# Fitting a nanobody to the sheet and helix of an ACT domain

A surface that mixes hydrocarbon with charge poses a chemical problem. Covering nonpolar side chains is favorable, but covering their charged neighbors strips away water that a binder must replace with polar partners. Our target, an ACT domain-containing protein, presents such a surface: leucines and aromatic rings lie among arginines on its strands, beside a helix rich in glutamate.

Target sequence: MSAEDGKRRLFLLRAPDEPDALPRVLNVVALLQARIRRIEAEPVGDGLSIRLEIEDAGEDKAEALARRLEASPFVRRLAFGWQGGLSPAN

Starting nanobody: QVQLQESGGGLVQPGGSLRLSCAASGFTISDYPISWVRQAPGEGREWVSTIFDDGSVPYYADSVKGRFTIARDNVKNTLYLLMDSLKSDDTAVYYCARQYEDSPLKFYWGQGTQVTVSS

This is the structural model for those sequences.
Amino acid sequence: MSAEDGKRRLFLLRAPDEPDALPRVLNVVALLQARIRRIEAEPVGDGLSIRLEIEDAGEDKAEALARRLEASPFVRRLAFGWQGGLSPAN
Amino acid sequence: QVQLQESGGGLVQPGGSLRLSCAASGFTISDYPISWVRQAPGEGREWVSTIFDDGSVPYYADSVKGRFTIARDNVKNTLYLLMDSLKSDDTAVYYCARQYEDSPLKFYWGQGTQVTVSS
């Protein structure tokens, strides 16, 4: 029933399993003023798996966040998805 | 040239099962994260599952966790979605998707395969 909570962007990340990995990811999110709606982090193998859902505030902000995370040396892999009624570009 | 082609959709009763296939060409399926995404009538696209190229445990949307299984066959260069315990809410066109290397929000998409769950 929470229609407002259904508009989210999903980021699936792999990072090193190090104490500063999650804080570094969160710092990028904060710099872009993205509002976190869900975050889960779990060690998997020798890395850290992170599921990040942010409030959808438009395609430009989502792309900026994605590019900054992809450019970060602490992010090994990044994949995107959608939750709610938004269509990705292309 | 990257191409993706989904198949295996059909009409099924609630509680039934289907296996979807996504045949990949122009790239090796085990070298990229690959996702299943679905689109119900009148709605935007909804992420279903992602399998990463490093062999880590796949991710699933909460609505399908425990019922759907993503898998790949590297010999056939094919991705699968094994769907069990299907519900009417699973009715949608299902796509497999791979991200562009240089455009993080752009995806290669297949044509999609229709799954219809009705009593």
């Amino acid at each position: 029933m929470s229609a407002e909570d259904g508009k989210r962007r999903l980021f699936l990340l792999r990072a090193p399993d190090e104490p500063d990995a999650l804080p570094r990811v969160l710092n990028v999110v904060a710099l872009l003023q993205a509002r976190i709606r869900r975050i889960e982090a779990e060690p998997v193998g020798d890395g850290l798996s992170i599921r990040l859902e942010i409030e959808d505030a438009g395609e430009d902000k989502a792309e900026a966040l994605a590019r900054r995370l992809e450019a970060s040396p602490f992010v090994r892999r990044l994949a995107f998805g959608w939750q709610g009624g938004l269509s990705p570009a292309n | 040239q990257v191409q993706l082609q989904e198949s295996g959709g059909g009409l099924v009763q609630p509680g039934g099962s289907l296996r979807l296939s996504c045949a990949a060409s122009g790239f090796t399926i085990s070298d990229y994260p690959i996702s299943w995404v679905r689109q119900a009538p009148g709605e935007g696209r909804e992420w279903v599952s992602t399998i990463f190229d490093d062999g880590s445990v796949p991710y699933y949307a909460d609505s399908v966790k425990g019922r759907f299984t993503i898998a790949r066959d590297n010999v056939k260069n094919t991705l699968y979605l094994l769907m069990d315990s299907l519900k009417s809410d699973d009715t949608a066109v299902y796509y497999c998707a791979r991200q562009y290397e240089d455009s993080p929000l752009k995806f290669y998409w297949g044509q999609g395969t229709q799954v219809t769950v009705s009593s």

Every structure and binding outcome here is predicted from a model of the interface, not measured. Numbering is sequential along each chain and follows no antibody scheme. Target residues are always labeled as such; all others belong to the binder.

At the start, CDR2 lies across target L12, R14 and R77, the framework meets target W82, and CDR3 reaches target F80 and the helix. Each step makes substitutions in the current lead, the best design so far.

## Step 1: D54→N, V57→T and Y100→F

The D54→N, V57→T, Y100→F variant is predicted to keep its affinity. In CDR2, neutral N54 gives up a salt bridge with target R14, while T57 grazes target V44 just as valine does. In CDR3, F100 loses a faint contact with target N90. The salt bridge seems dispensable in this combination, and the starting design remains the current lead.

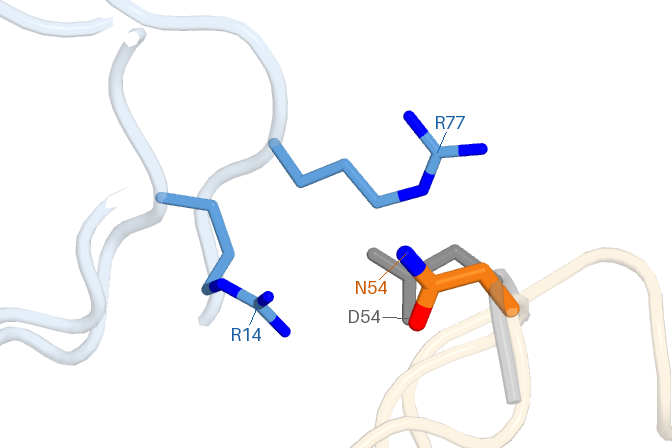
D54→N near target R14 and R77, with the old side chain gray, the new one orange and target residues blue. Only one of the repeated predictions is pictured each time, with dashes for its possible hydrogen bonds; some don't hold up in repeat predictions, and the text doesn't count them.

## Step 2: L105→G

As a variant of the current lead, L105→G is modeled as an about equally effective binder. This CDR3 leucine rests against target A62, E63 and F80, whereas glycine makes no lasting contact. A new hydrogen bond from Q99 to the backbone of target F80 may offset the loss. The substitution is not kept.

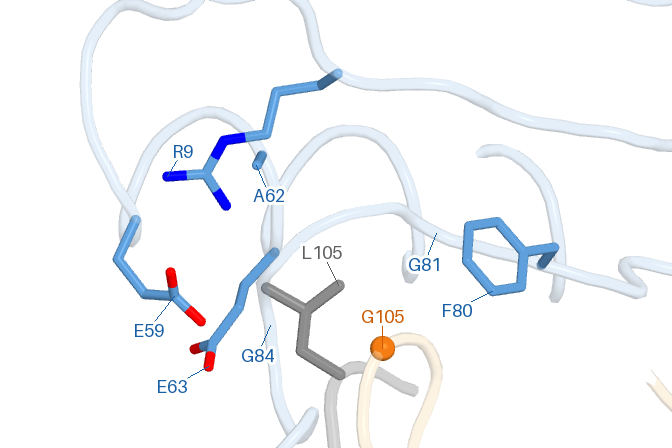
L105→G, with target residues including A62, E63 and F80.

## Step 3: Y32→E and F52→Q

Y32→E with F52→Q is expected to render the binder less potent at binding the target. Y32 in CDR1 has only a glancing contact with target R77 to lose. F52 in CDR2 covers target L12, R14, R77 and A79, while glutamine reaches only target L78. Losing that broad nonpolar cover is the likelier cause, though the substitutions are not tested apart. Both are dropped.

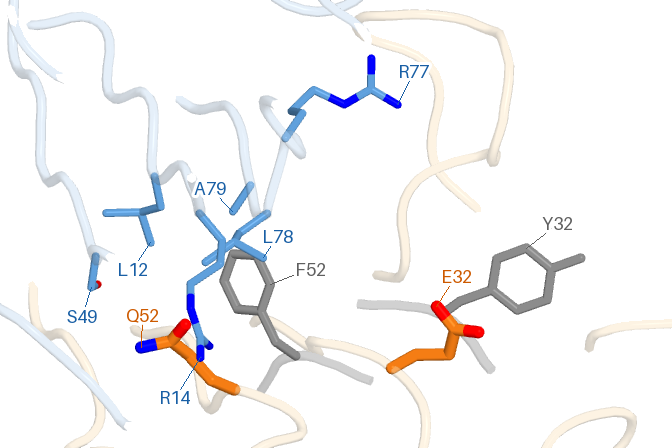
F52→Q and Y32→E, with target residues including L12, R14, R77, L78 and A79.

## Step 4: P104→E

The P104→E variant roughly keeps its predicted affinity. In CDR3, proline sits against target A66, R67, E70 and F80. Glutamate finds no stable partner, and W47 and F107 also lose contact with target W82. The contacts do not explain why this costs so little. The current lead stands.

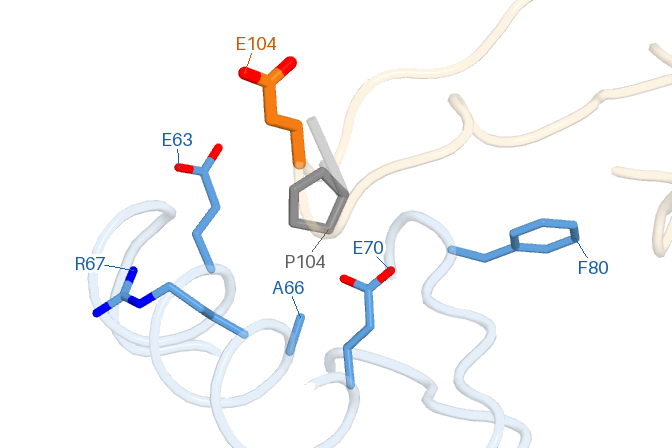
P104→E beside target E63, A66, R67, E70 and F80.

## Step 5: Y100→R

Y100→R yields a binder computed to be about as effective as the current lead. The CDR3 tyrosine only brushes target N90, and arginine holds on to nothing, which suggests a peripheral position. W47 loses contacts with target G81 and W82 without evident penalty. Tyrosine stays.

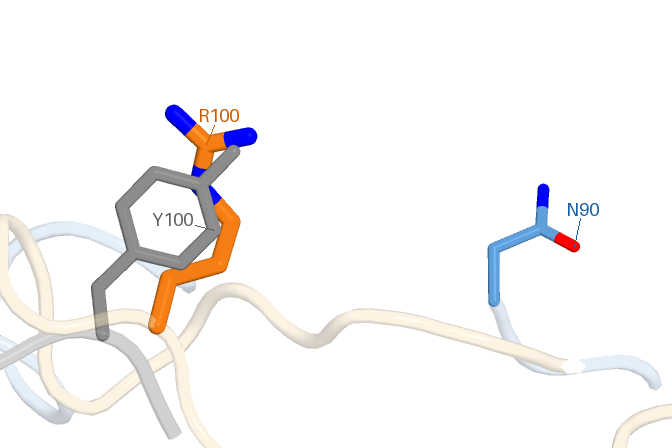
Y100→R near target N90.

## Step 6: S56→Y and D102→N

S56→Y with D102→N is predicted to make the binder more potent at binding the target. In CDR2, position 56 trades a hydrogen bond to target R14 for a ring laid against target V44 and G45, while V57 picks up a backbone hydrogen bond to that arginine. In CDR3, N102 turns a marginal contact with target R67 into a backbone hydrogen bond, and Q99 bonds to the backbone of target F80. Either substitution could be responsible, and both enter the current lead.

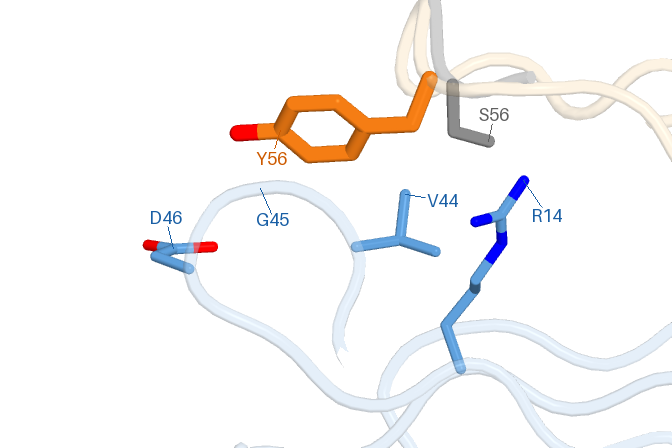
S56→Y beside target R14, V44, G45 and D46.

## Step 7: F52→M and Y56→D

The F52→M, Y56→D variant holds its modeled affinity. Methionine, flexible and nonpolar, preserves the ring's contacts with target L12, R14, R77, L78 and A79. D56 only skims target R14 and V44, giving up the tyrosine's packing. The two substitutions may each be neutral or may cancel. Neither is carried forward.

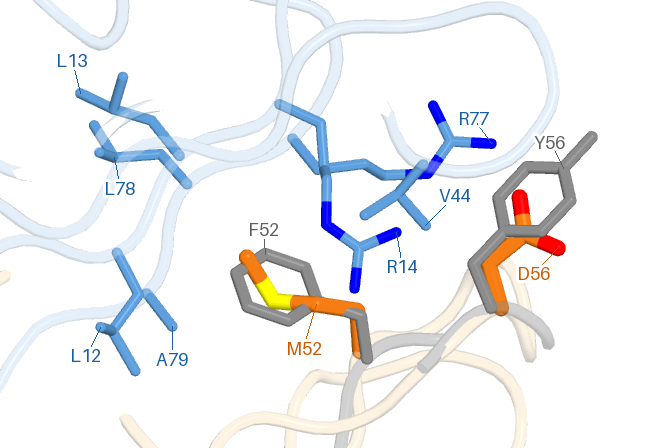
F52→M and Y56→D, with target residues including L12, R14, V44 and R77.

## Step 8: L105→G

Made in the current lead, L105→G is a weaker predicted binder. Leucine now touches target E59 as well as A62, E63 and F80, and glycine keeps only traces of that packing. The Q99 hydrogen bond gained in step 2 is already present, so perhaps it can no longer compensate. The same substitution can fare differently in a new background. Leucine stays.

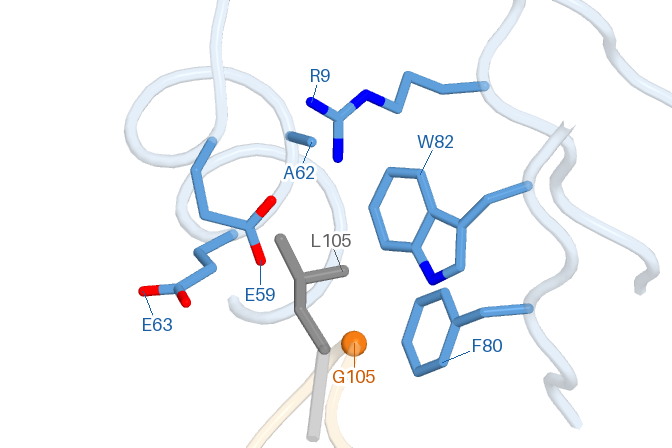
L105→G, with target residues including E59, A62, E63 and F80.

## Step 9: D53→N, Y56→F and Y59→R

Together, D53→N, Y56→F and Y59→R in CDR2 are expected to make binding less potent. F56 preserves the contacts with target V44 and G45, but N53 reduces a salt bridge with target R77 to a hydrogen bond. Y59 lies against target L12, R14 and R51 and bonds to the backbone of target L13. Arginine exchanges these for a salt bridge with target E40 and brings positive charge close to target R51. Lost packing and poorer charge pairing may both contribute, and the set is dropped.

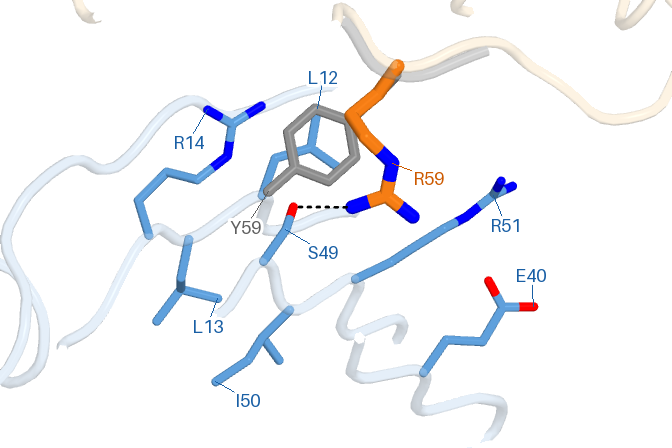
Y59→R, with target residues including L12, E40, S49 and R51.

## Step 10: V57→D

The V57→D variant is computed to keep its affinity. This CDR2 position loses its packing against target V44 but retains its backbone hydrogen bond to target R14. The main chain may matter more here than the valine side chain. The current lead is unchanged.

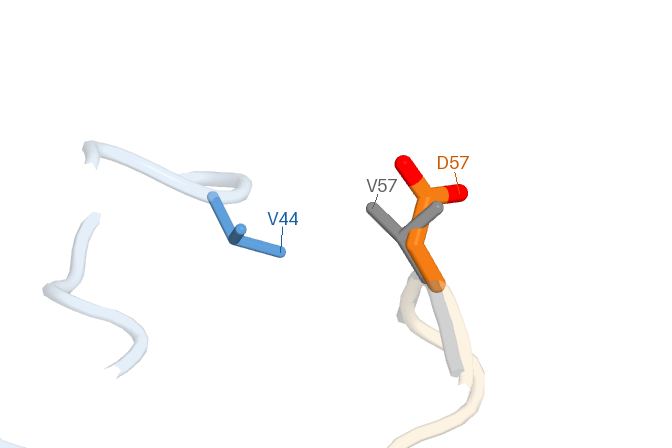
V57→D beside target V44.

## Step 11: P104→D

As a variant of the current lead, P104→D is predicted to be a stronger binder. Aspartate gives up proline's packing against target E63, A66, R67 and F80, hardly reaching the first of these. Its CDR3 neighbors gain, however: S103 hydrogen-bonds to target E70, and K106 meets target N90. The benefit is plausibly indirect, through a loop adjustment that the longer glutamate of step 4 does not produce. D104 joins the current lead.

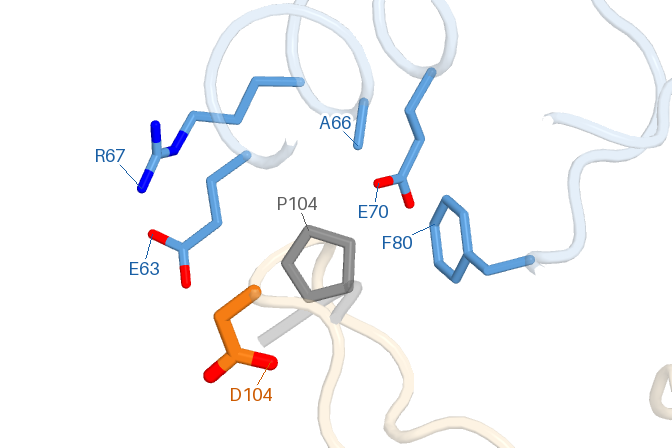
P104→D beside target E63, A66, R67, E70 and F80.

## Step 12: E101→N, L105→I and F107→Y

E101→N, L105→I and F107→Y in CDR3 render modeled binding far less potent. N101 loses a faint contact with target E70, and I105 no longer reaches target A62. Y107 stays on target F80 and W82 and adds hydrogen bonds to the target backbone, but leaves target P88. W47, F52 and D53 also shed contacts, so the new bonds may come at the price of a poorer overall fit. All three are discarded.

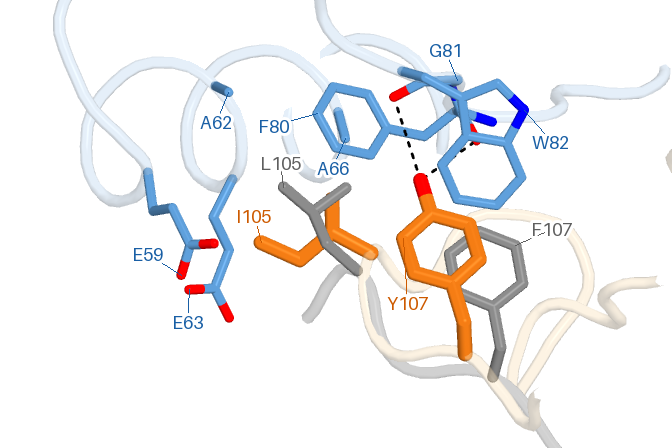
L105→I and F107→Y, with target residues including A62, F80, G81 and W82.

## Step 13: D54→I, Y56→A and D104→S

The D54→I, Y56→A, D104→S variant loses predicted affinity. I54 still touches target R77 but cannot form the salt bridge with target R14, which also loses hydrogen bonds from V57 and Y59. Alanine falls short of target V44 and G45, while position 104 remains marginal. The contacts point toward CDR2 without isolating a cause. The current lead stands.

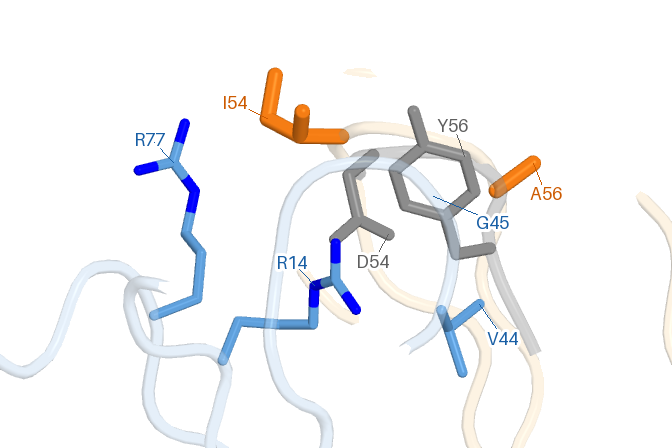
D54→I and Y56→A beside target R14, V44, G45 and R77.

## Step 14: F52→M, E101→K and D104→P

With F52→M, E101→K and D104→P, the design is computed to be a stronger binder. Methionine keeps target R14, R77, L78 and A79 while releasing target L12 and L13. The restored proline settles against target A66, R67, E70 and F80, although S103 loses its hydrogen bond. K101 has no stable partner, but it removes a negative charge near target E70.

Since aspartate is favored over proline in step 11, the reversal alone cannot be assumed to help. All three substitutions pass into the current lead.

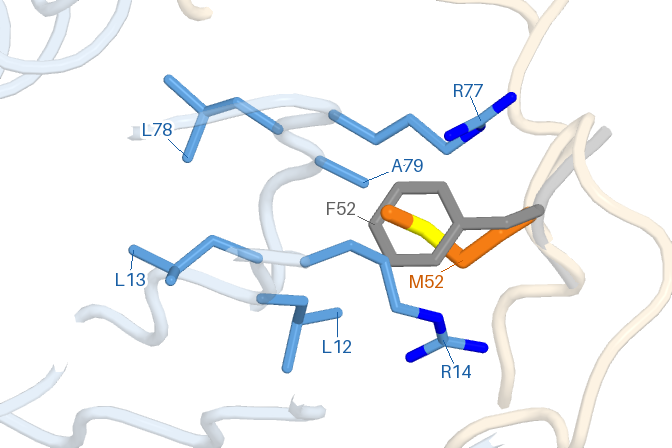
F52→M beside target L12, L13, R14, R77, L78 and A79.

## Step 15: M52→E, V57→E and F107→Q

M52→E, V57→E and F107→Q are predicted to leave binding far less potent. E52 forms salt bridges with target R14 and R76 but abandons target R77 and A79. E57 loses the backbone hydrogen bond to target R14, and Q107 lets go of target F80 and W82. New charge pairs apparently cannot repay these combined losses. None is kept.

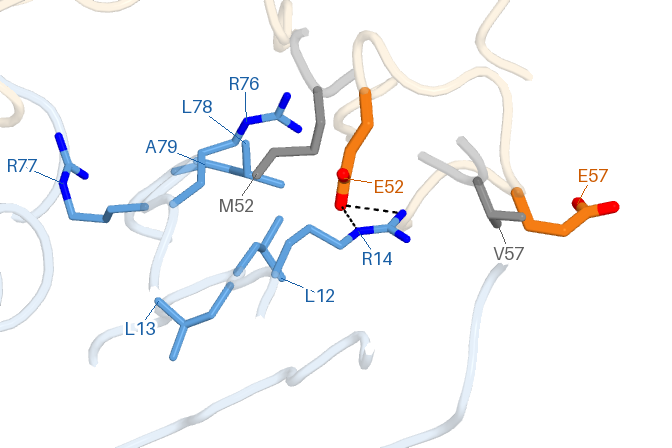
M52→E and V57→E, with target residues including R14, R76, R77 and A79.

## Step 16: D53→E

The D53→E variant is expected to keep its affinity. Either acid lies along target R77 and forms a salt bridge with it, so the extra methylene seems tolerable. Nearby, D54 loses its own bridge to that arginine, while Y56 gains a backbone hydrogen bond to target R14. Aspartate stays.

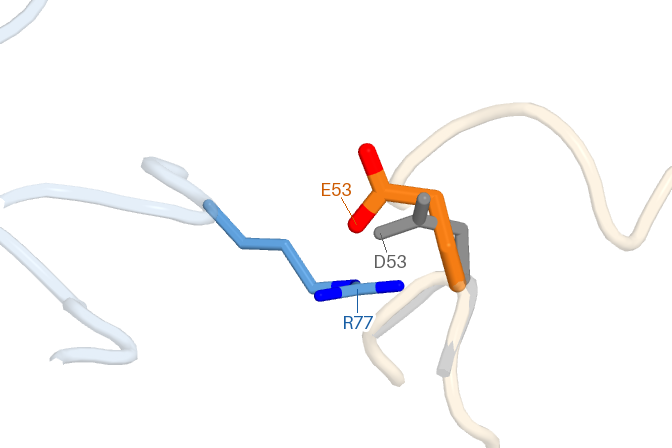
D53→E beside target R77.

## Step 17: P104→E and K106→Y

Relative to the current lead, P104→E with K106→Y is a far weaker modeled binder. Glutamate replaces proline's packing on the target helix and target F80 with a slight touch on target E63. Y106 loses lysine's weak contact with target N90, and framework R45 loses hydrogen bonds to target W82 and P88. Because P104→E alone is neutral in step 4, the tyrosine or the changed background probably contributes. Both are dropped.

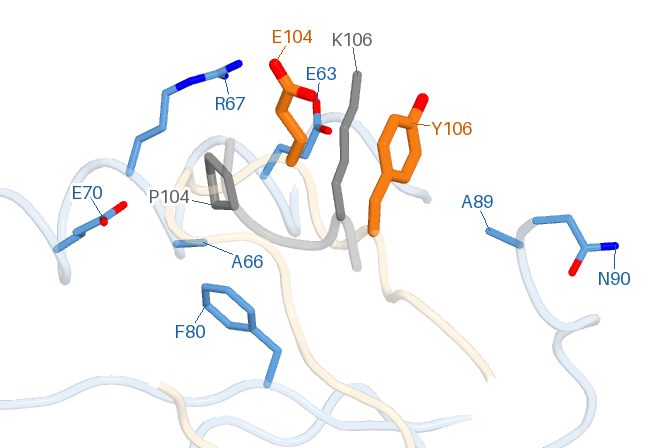
P104→E and K106→Y, with target residues including E63, R67, F80 and N90.

## Step 18: D53→L and L105→I

D53→L with L105→I is computed to make binding less potent. L53 still lies against target R77, but that arginine loses its salt bridges to both positions 53 and 54. I105 touches target E59 and E63 while leaving target A62 and F80, perhaps because it branches closer to the backbone than leucine. Either change could explain the decline, and neither is retained.

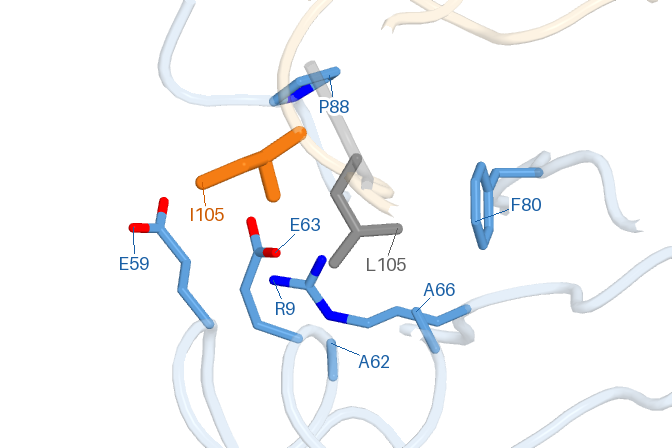
L105→I, with target residues including E59, A62, E63 and F80.

## Step 19: M52→V and F107→S

The M52→V, F107→S variant is predicted to lose affinity. Of methionine's partners, valine keeps only target L78, and S107 touches target W82 but no longer target F80. The binder shifts on the target, with W47 gaining contacts and R45 losing hydrogen bonds. The larger side chains may help hold it in place, and the current lead retains them.

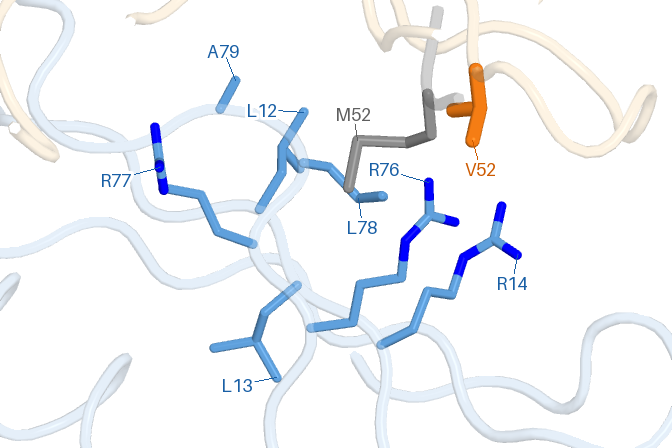
M52→V, with target residues including R14, R77, L78 and A79.

## The resulting design

The best design overall is the one from step 14, predicted to bind far better than the start, with a confidently modeled interface. It carries F52→M, S56→Y, E101→K and D102→N, while position 104 has returned to proline.

Final nanobody: QVQLQESGGGLVQPGGSLRLSCAASGFTISDYPISWVRQAPGEGREWVSTIMDDGYVPYYADSVKGRFTIARDNVKNTLYLLMDSLKSDDTAVYYCARQYKNSPLKFYWGQGTQVTVSS

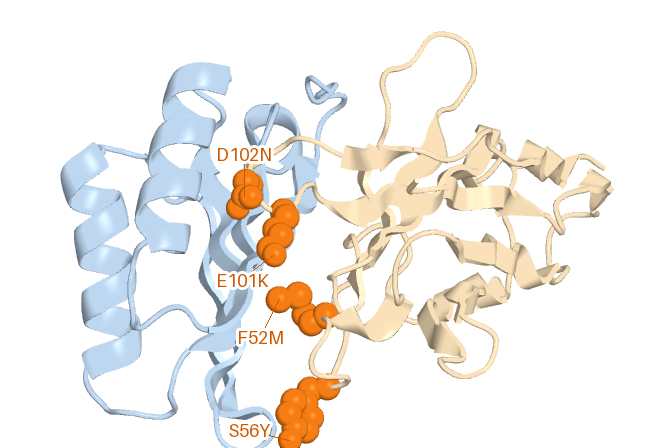
The whole final complex, with the target pale blue, the binder pale orange and side chains that differ from the start as orange spheres.

## What this target wants from a binder

In CDR2, the predictions favor broad packing with acids alongside. Position 52 suits methionine or phenylalanine, spanning target R14 and R77 to A79. Position 53 suits either acid opposite target R77, while the charge at 54 appears more negotiable. Y59 combines packing with hydrogen bonds, and Y56 extends the interface to target V44 and G45, although one variant does as well without it.

In CDR3, the predictions favor L105 and F107 around target F80. Position 104 depends on context, with proline packing directly and aspartate apparently acting through its neighbors. Framework V37, R45 and W47 surround target W82, but no step substitutes them.

The models disfavor variants with small or polar residues at 52, a neutral residue at 53, arginine at 59, isoleucine at 105, or tyrosine, glutamine or serine at 107. Each of these warnings comes from combined substitutions and is therefore an inference. Across them, the predictions favor preserving the fitted nonpolar contacts over trading them for new salt bridges or hydrogen bonds.